# Editing a nanobody against a SnoaL-like protein

The target was a SnoaL-like domain-containing protein from Actinomycetes.

Target sequence: MDEKSVTELVGRYIAIWNESDDRARRALLDDVFTPGATYVDPNTAAEGAPAIDRYIAAAQRNFGGMSFTFGEVLTHHDAVHFAWQVGPAGGAPVVGGFDVAWLDGGRIARLYGFFTGC

Starting nanobody, numbered sequentially: QVQLVESGGGLVQPGGSLRLSCAASGRTFSSGGINSLAWFRQAPGQGLEAVATIYLSDGSTYYADSVKGRFTISRDNSKNTLYLQMNSLRAEDTAVYYCAALDLRRGWFLYWGQGTLVTVSS

Predicted structure:
């Protein structure tokens, strides 16, 4: 994928985290991830859309009122690196980090999330 | 469980300074699981704003644009205390200030203090 298309995909990925409606969030997730995708961060290692969706929903319950944004996107071949932050809109981030992802057919097949210092 | 108690608020003139403290008990900041510490504020009739954050792993700090260059977040692990040094205070800094701790091991859970009031007025 070209750099613009990868950036748009990252934007749709971030939108999953900002979507509190269960049906809309799952629709975005199915659009962004491959059916057998894996998601790993310091709290979870999830496989498949239902597990990933359940984790994000649980995180949203703890982190309600927060907004996810993303920063610089770096890509080569099927590898993607992007920075992200989360906190109340217009304020300092409360947590940030970066993700590394592998793409398959324009979707995320594997994603590894790292918090700053994790 | 971690418990957070803020102190150091009060009335100050524009251009003045205050130092807020947030004492933690129950679990230390250095005991693992706590990823970052932050100060939030809420002005009357306004939403909650994250003012400053410090990451415990490397000491990196982040600030809201409205306070950059005027406020400094810091911590003292031996006293299990978070600080906010507020300089060049303005009327728009008037708010209740809350400290918060992110517990990584509880899936993005934030612990909150009860808040301390800062009033900047002539």
């Amino acid at each position: 994928m070209d750099e613009k298309s990868v950036t748009e995909l990252v934007g749709r990925y971030i939108a999953i985290w900002n979507e509190s409606d269960d049906r809309a969030r799952r629709a975005l997730l199915d659009d962004v991830f491959t059916p057998g995708a894996t998601y790993v961060d310091p709290n979870t290692a999830a496989e498949g859309a239902p597990a990933i969706d359940r984790y994000i929903a649980a995180a949203q319950r703890n982190f309600g009122g927060m907004s996810f944004t993303f920063g610089e996107v770096l890509t080569h071949h099927d590898a993607v690196h992007f920075a992200w932050q989360v906190g109340p809109a217009g304020g300092a981030p409360v947590v940030g980090g970066f993700d590394v992802a592998w793409l398959d057919g324009g979707r995320i097949a594997r994603l590894y999330g790292f918090f700053t210092g994790c | 469980q971690v418990q957070l108690v803020e102190s150091g608020g009060g009335l100050v003139q524009p251009g003045g300074s205050l130092r807020l403290s947030c004492a933690a008990s129950g679990r230390t900041f250095s005991s693992g699981g706590i990823n970052s510490l932050a100060w939030f504020r809420q002005a009357p009739g306004q939403g909650l704003e994250a003012v400053a954050t410090i990451y415990l792993s490397d000491g990196s700090t982040y600030y809201a644009d409205s306070v950059k260059g005027r406020f400094t977040i810091s911590r003292d692990n031996s006293k299990n205390t978070l600080y906010l040094q507020m300089n060049s205070l303005r009327a728009e800094d008037t708010a209740v200030y809350y400290c918060a701790a992110l517990d990584l091991r509880r899936g993005w859970f934030l612990y909150w203090g009860q808040g301390t009031l800062v009033t900047v007025s002539s």

Every structure and outcome here was predicted by computer, with nothing measured in a laboratory.

## Tyr62 to Gly

The binder's Tyr62, in CDR2, rested against target Pro93. Replacing it with Gly had essentially no predicted effect on binding, so the starting design remained the parent, the best design so far.

Gly62 only grazed target Ala92. Elsewhere, binder Asn35 gained a hydrogen bond to the backbone of target Thr116, while binder Leu102 and Leu110 lost contact with target Phe63. The ring appeared dispensable.

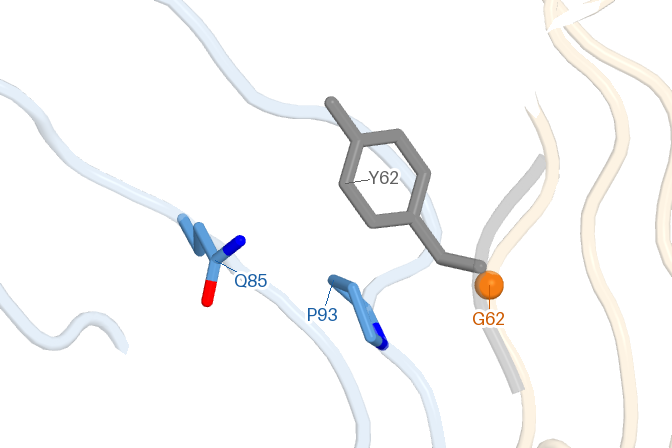
Tyr62 to Gly near target Gln85 and Pro93, with the old side chain gray, the new one orange and target residues blue. Here and below, any dashes link polar atoms that lie close in one sampled model; only those that persist from model to model count as bonds in the text.

## Tyr55 to Ser

The binder's Tyr55, in CDR2, lay against target Val95 and Thr116 and hydrogen-bonded to the Gly96 backbone. With Ser, predicted binding was far weaker than the parent's.

No reliable pose emerged. Serine kept a hydroxyl but probably lacked the ring's reach and packing surface.

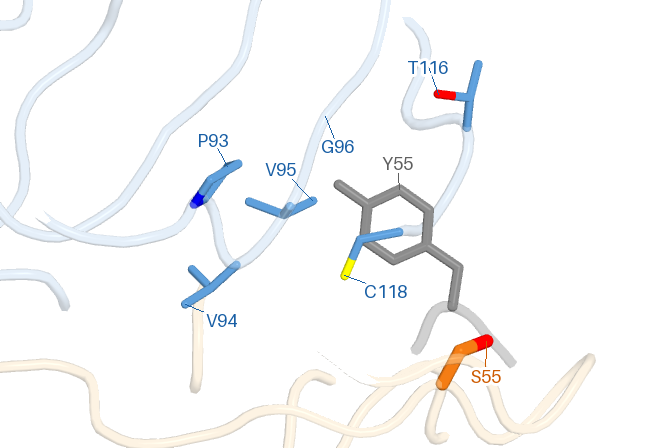
Tyr55 to Ser, with target Pro93 through Gly96, Thr116 and Cys118.

## Thr53 to Asp

In CDR2, Thr53 hydrogen-bonded to the backbone of target Pro93 and touched Val94. Compared with the parent, Asp was predicted to reduce affinity sharply.

The binder could not be placed confidently. Aspartate normally cannot donate a side-chain hydrogen bond, and its charge may have been costly beside valine.

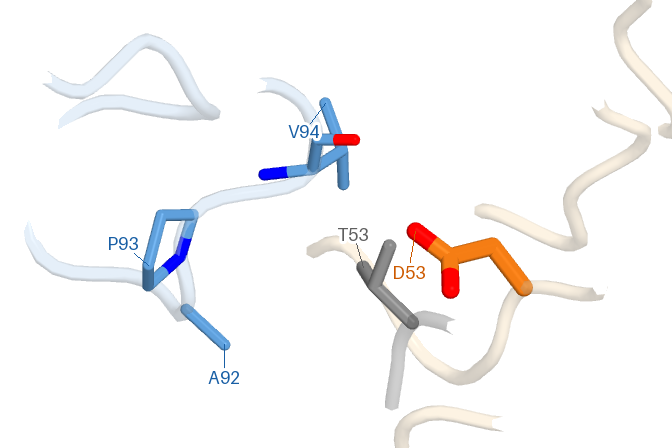
Thr53 to Asp beside target Ala92, Pro93 and Val94.

## Tyr55 to Lys

This edit replaced the binder tyrosine that met target Val95, Gly96 and Thr116. Assuming the binder acquired Lys, the complex was expected to be much less stable.

Its pose was uncertain. Neither short serine nor long, charged lysine stood in for tyrosine, suggesting that the rigid, hydroxyl-tipped ring mattered.

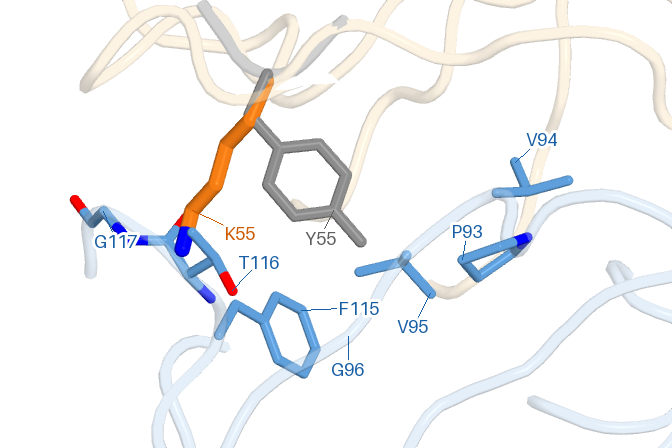
Tyr55 to Lys, overlaid on the parent's pose, with target Pro93 through Gly96 and Phe115 through Gly117.

## Gly107 to Ser

In CDR3, the backbone of Gly107 hydrogen-bonded to target Asn62. Following the edit to Ser, the modelled complex was less stable.

Without a dependable pose the cause was unclear, though a polar side chain may have suited this spot poorly.

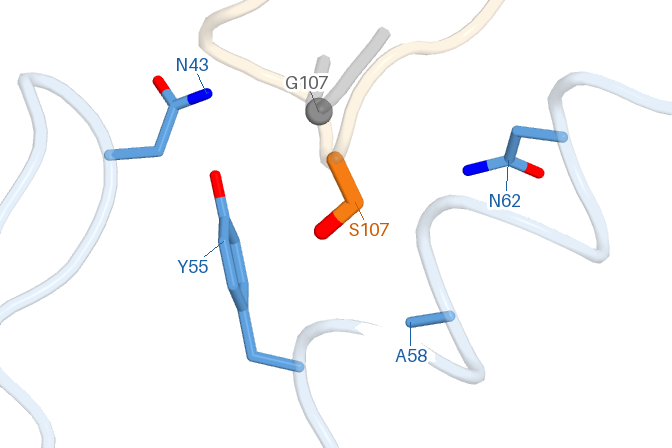
Gly107 to Ser among target Asn43, Tyr55, Ala58 and Asn62.

## Thr53 to Gly

This edit removed the binder side chain that bonded to target Pro93 and leaned on Val94. Its predicted effect on binding was unfavorable.

The binder's placement was unresolved. Together with the Asp variant, this suggested that threonine's pairing of hydroxyl and methyl groups suited the site.

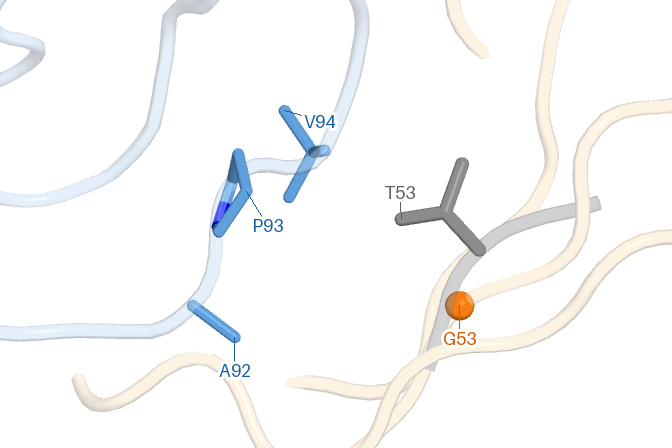
Thr53 to Gly beside target Ala92, Pro93 and Val94.

## Gly107 to His

Histidine added a ring where binder Gly107 had offered only a backbone bond to target Asn62. Predicted binding was weaker than the parent's.

No trustworthy pose showed why, but the ring's polarity or shape may have been difficult to accommodate.

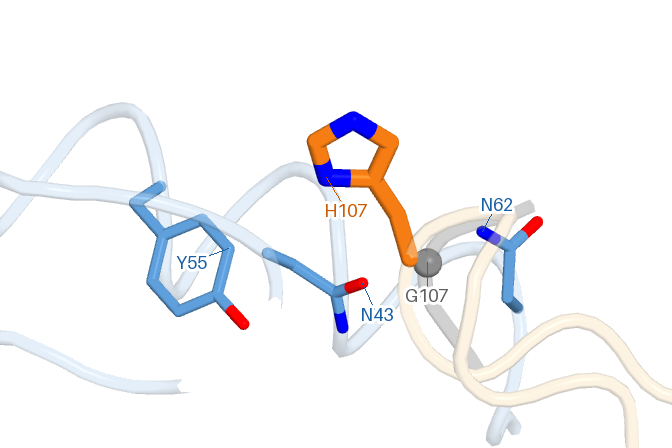
Gly107 to His near target Asn43, Tyr55 and Asn62.

## Gly107 to Val

Valine put a branched, nonpolar side chain at the same binder position beside target Asn62. Compared with the parent, it was predicted to enhance affinity, and this variant became the parent.

Val107 kept the backbone bond and nestled against Tyr55, Ala58 and Ala59 on a target helix. That largely nonpolar patch probably suited valine better than serine or histidine.

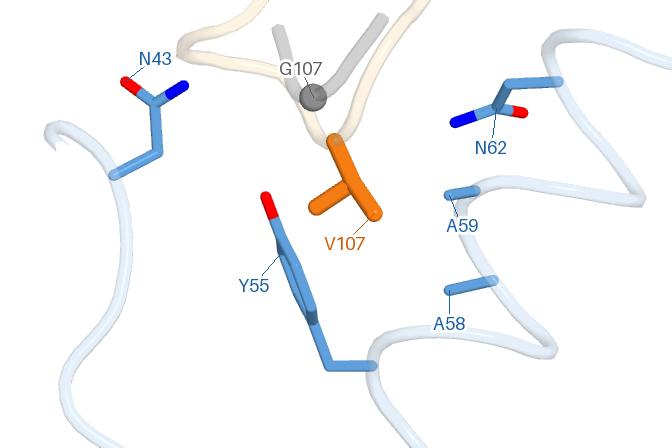
Gly107 to Val among target Asn43, Tyr55, Ala58, Ala59 and Asn62.

## Leu104 to Ile

In the new parent's CDR3, Leu104 touched target Phe115 and hydrogen-bonded through its backbone to target Asn43. With Ile in its place, the complex was expected to be far less stable.

Ile104 only brushed target Phe115 and Gly117. Binder Ser36 and Tyr55 lost their hydrogen bonds to the target backbone, although binder Val107 and Trp108 gained packing. Branching closer to the main chain may have shifted the fit well beyond this residue.

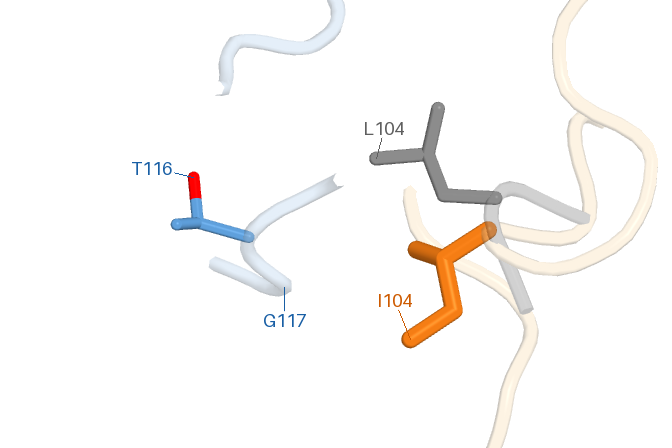
Leu104 to Ile near target Thr116 and Gly117, with the parent overlaid on the new pose.

## Trp108 to Arg

Trp108, in CDR3, sat among target Trp17, Ala59, Phe63, Phe68, Trp84, Val95 and Phe115 and hydrogen-bonded to target Tyr55. Following the edit to Arg, predicted stability fell steeply.

No convincing pose remained. This aromatic pocket was probably a poor place to bury a charge, and arginine lacked the broad indole ring to fill it.

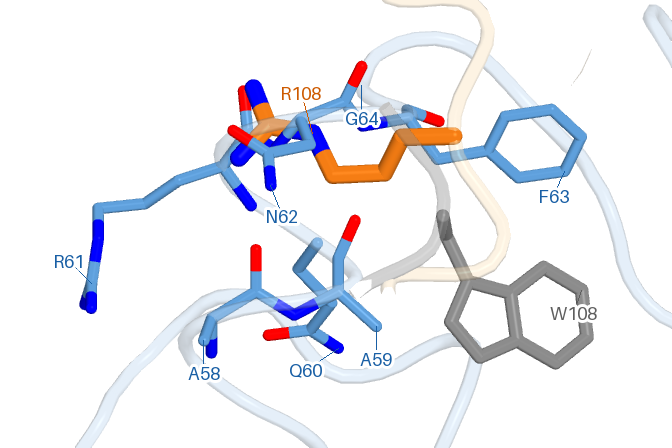
Trp108 to Arg, overlaid on the parent's pose, with target Ala58 through Gly64.

## Leu110 to Ala

Leu110, also in CDR3, leaned on target Phe63. Shortening it to Ala was predicted to be highly unfavorable.

The variant could not be positioned reliably. Leucine may have helped seal the pocket around binder Trp108, which touched the same phenylalanine.

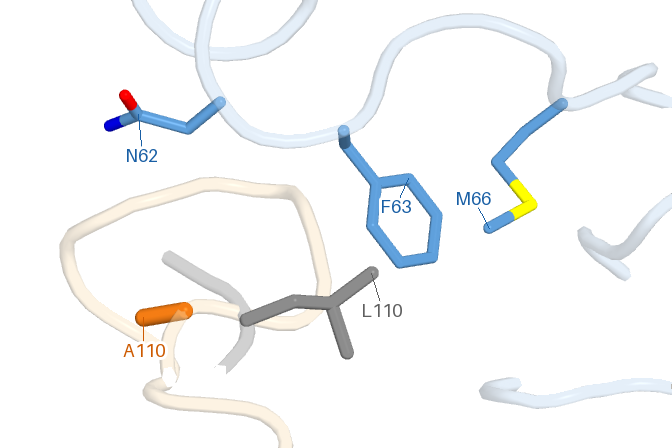
Leu110 to Ala, overlaid on the parent's pose, with target Asn62, Phe63 and Met66.

## Val107 to Met

Binder Val107 contacted target Tyr55, Ala58 and Ala59 and bonded to Asn62. With Met, predicted binding was roughly equivalent to the parent's, and Val stayed.

The binder adopted a different pose, with Met107 against target Val95, Phe115 and Gly117. The tie therefore did not show that methionine fitted valine's site.

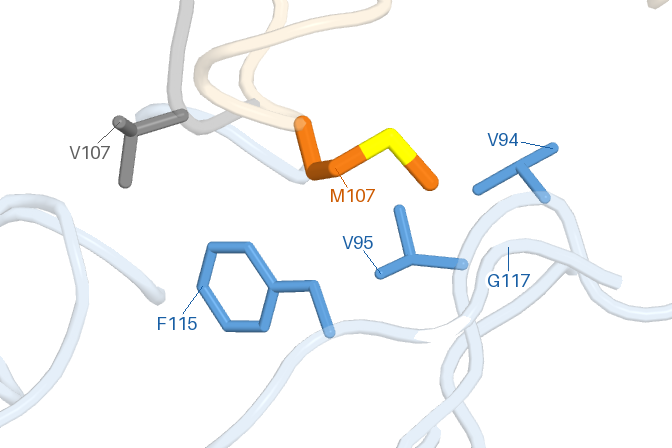
Val107 to Met near target Val94, Val95, Phe115 and Gly117, with the parent overlaid on the new pose.

## Asn35 to His

In CDR1, Asn35 only skimmed target Val95, Phe115 and Thr116. Compared with the parent, His was predicted to enhance affinity, and the edit was carried forward.

His35 pressed against target Val95 and hydrogen-bonded to the Thr116 backbone, while binder Trp108 gained contact with target Val86. The larger ring plausibly filled a gap while retaining polar bonding ability.

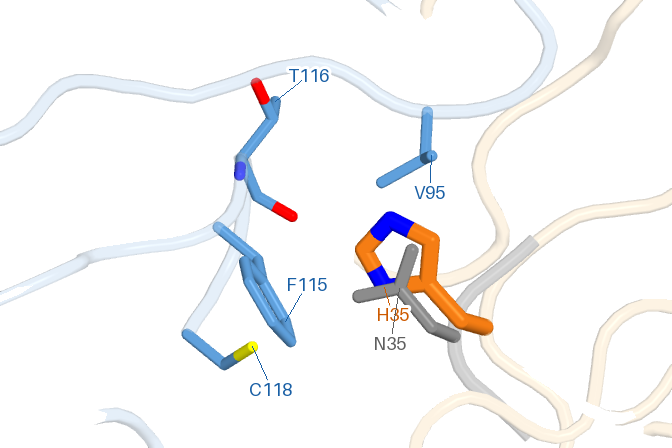
Asn35 to His beside target Val95, Phe115, Thr116 and Cys118.

## Arg106 to Gly

Arg106, in CDR3, hydrogen-bonded through its backbone to target Asn62. Following the edit to Gly, the modelled complex was more stable, making this variant the parent.

Gly106 made only glancing contact with target Asn43 and Asn62, and binder Trp108 lost target Val86. However, binder Val107 gained a backbone hydrogen bond to Asn43. Glycine's flexibility may have let its neighbor settle more favorably.

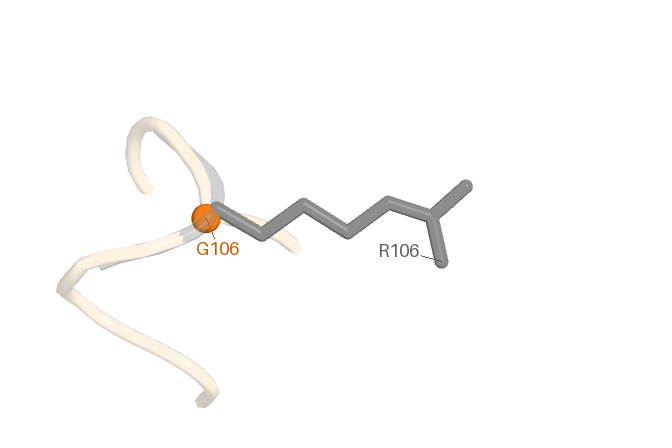
Arg106 to Gly, with no target residue near enough to draw.

## Asp58 to Thr

Asp58, in CDR2, scarcely reached target Thr116. The edit to Thr had no appreciable predicted effect and was not kept.

Thr58 only grazed target Thr116 and Gly117, suggesting a peripheral position where the charge mattered little.

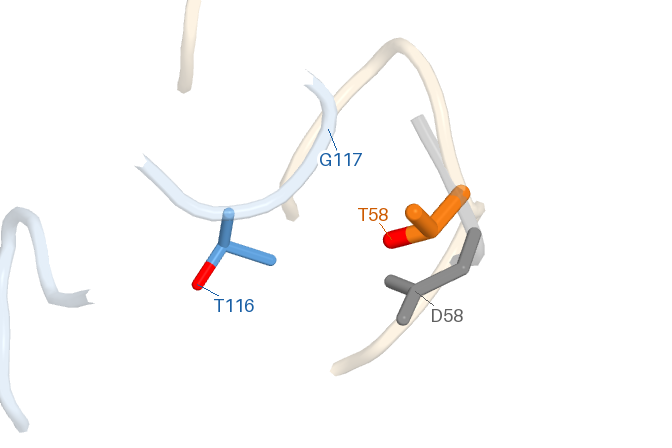
Asp58 to Thr near target Thr116 and Gly117.

## Val107 to Ala

Binder Val107 now bonded to target Asn43 and Asn62 while covering Tyr55, Ala58 and Ala59. With Ala, predicted binding was far weaker than the parent's.

Ala107 retained only the Asn62 bond, although binder Trp108 regained target Val86. A lone methyl group was apparently too small to cover the helix patch.

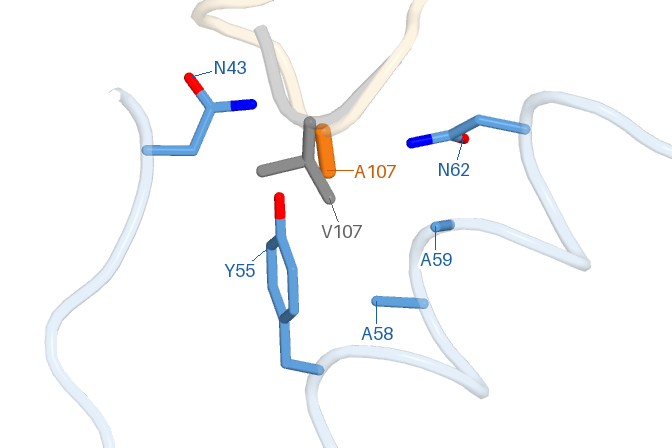
Val107 to Ala among target Asn43, Tyr55, Ala58, Ala59 and Asn62.

## Ser36 to Tyr

In CDR1, Ser36 hydrogen-bonded to the backbone of target Val94. Assuming the binder acquired Tyr, the complex was expected to be much less stable.

No pose was dependable. The bulky ring probably could not fit where serine had approached the target strand closely.

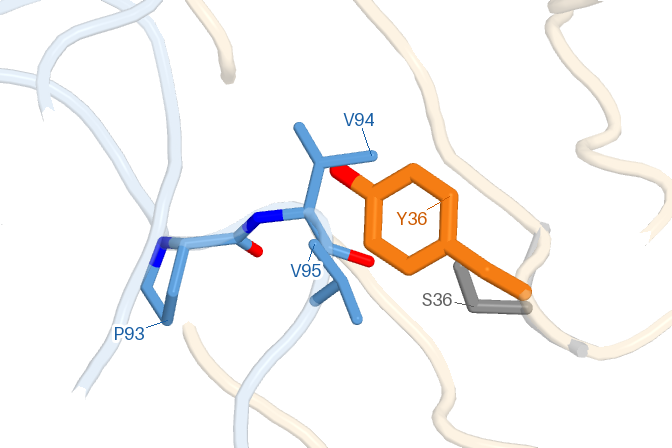
Ser36 to Tyr, overlaid on the parent's pose, with target Pro93, Val94 and Val95.

## Ser57 to Arg

Ser57, in CDR2, sat against target Gly117. Compared with the parent, Arg was predicted to reduce affinity.

Arg57 hardly met Gly117. Binder His35 lost packing against target Thr116, and binder Val107 its bond to target Asn43, though binder Trp108 gained target Val86. The long, charged side chain may have nudged the binder out of position.

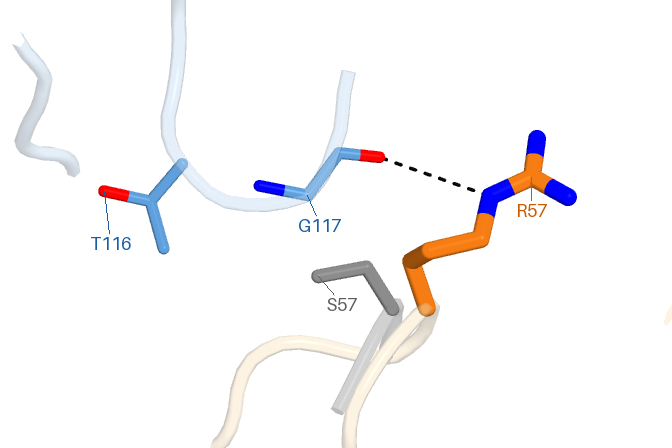
Ser57 to Arg near target Thr116 and Gly117.

## Ser31 to Gly

Ser31, in CDR1, had no consistent contact with the target. With Gly in its place, the complex was expected to be about as stable as before, and the parent was retained.

Gly31 made no lasting contact either, which probably explained the tolerance.

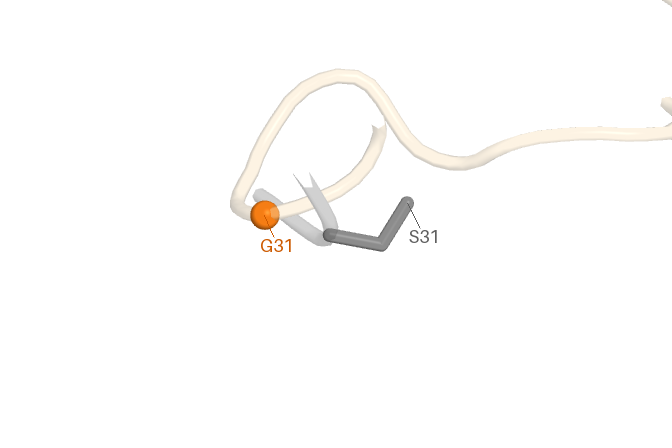
Ser31 to Gly, with no target residue near enough to draw.

## The final design and what the target wanted

The best design combined Asn35 to His, Arg106 to Gly and Gly107 to Val. Its predicted binding was far better than the starting design's, with moderate confidence in the modelled interface.

Final sequence: QVQLVESGGGLVQPGGSLRLSCAASGRTFSSGGIHSLAWFRQAPGQGLEAVATIYLSDGSTYYADSVKGRFTISRDNSKNTLYLQMNSLRAEDTAVYYCAALDLRGVWFLYWGQGTLVTVSS

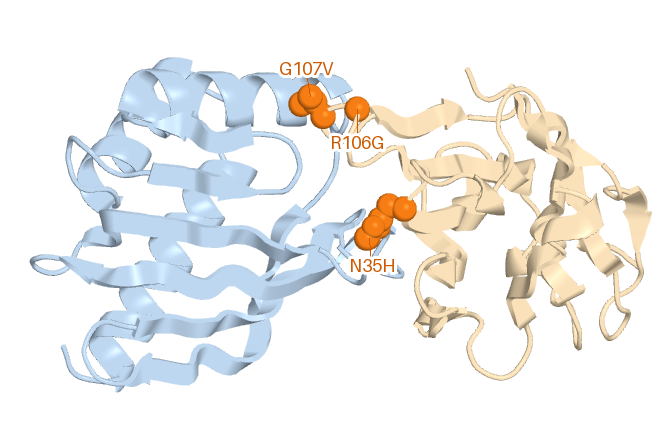
The final complex, with the target pale blue, the binder pale orange and the changed side chains as orange spheres.

The predictions favored a hydrophobic CDR3 on the binder: Trp108 in the target's aromatic pocket, Leu104 and Leu110 beside it, and a nonpolar residue larger than alanine at 107, where valine covered the target helix. Flexible glycine was preferred to arginine at 106.

Along target Pro93 through Gly96, they favored binder side chains able to fit closely and hydrogen-bond: a histidine ring at 35, small Ser36, Thr53 and aromatic Tyr55. Framework Phe40, Ala50 and Ala64 also made contact but were never edited. Binder positions 31, 58 and 62 each tolerated the one edit tried.

The predictions disfavored the charged residues tried at binder positions 53, 55, 57 and 108, bulk at 36, isoleucine at 104, polar residues at 107, and trimming the side chains of Thr53, Tyr55, Val107 or Leu110.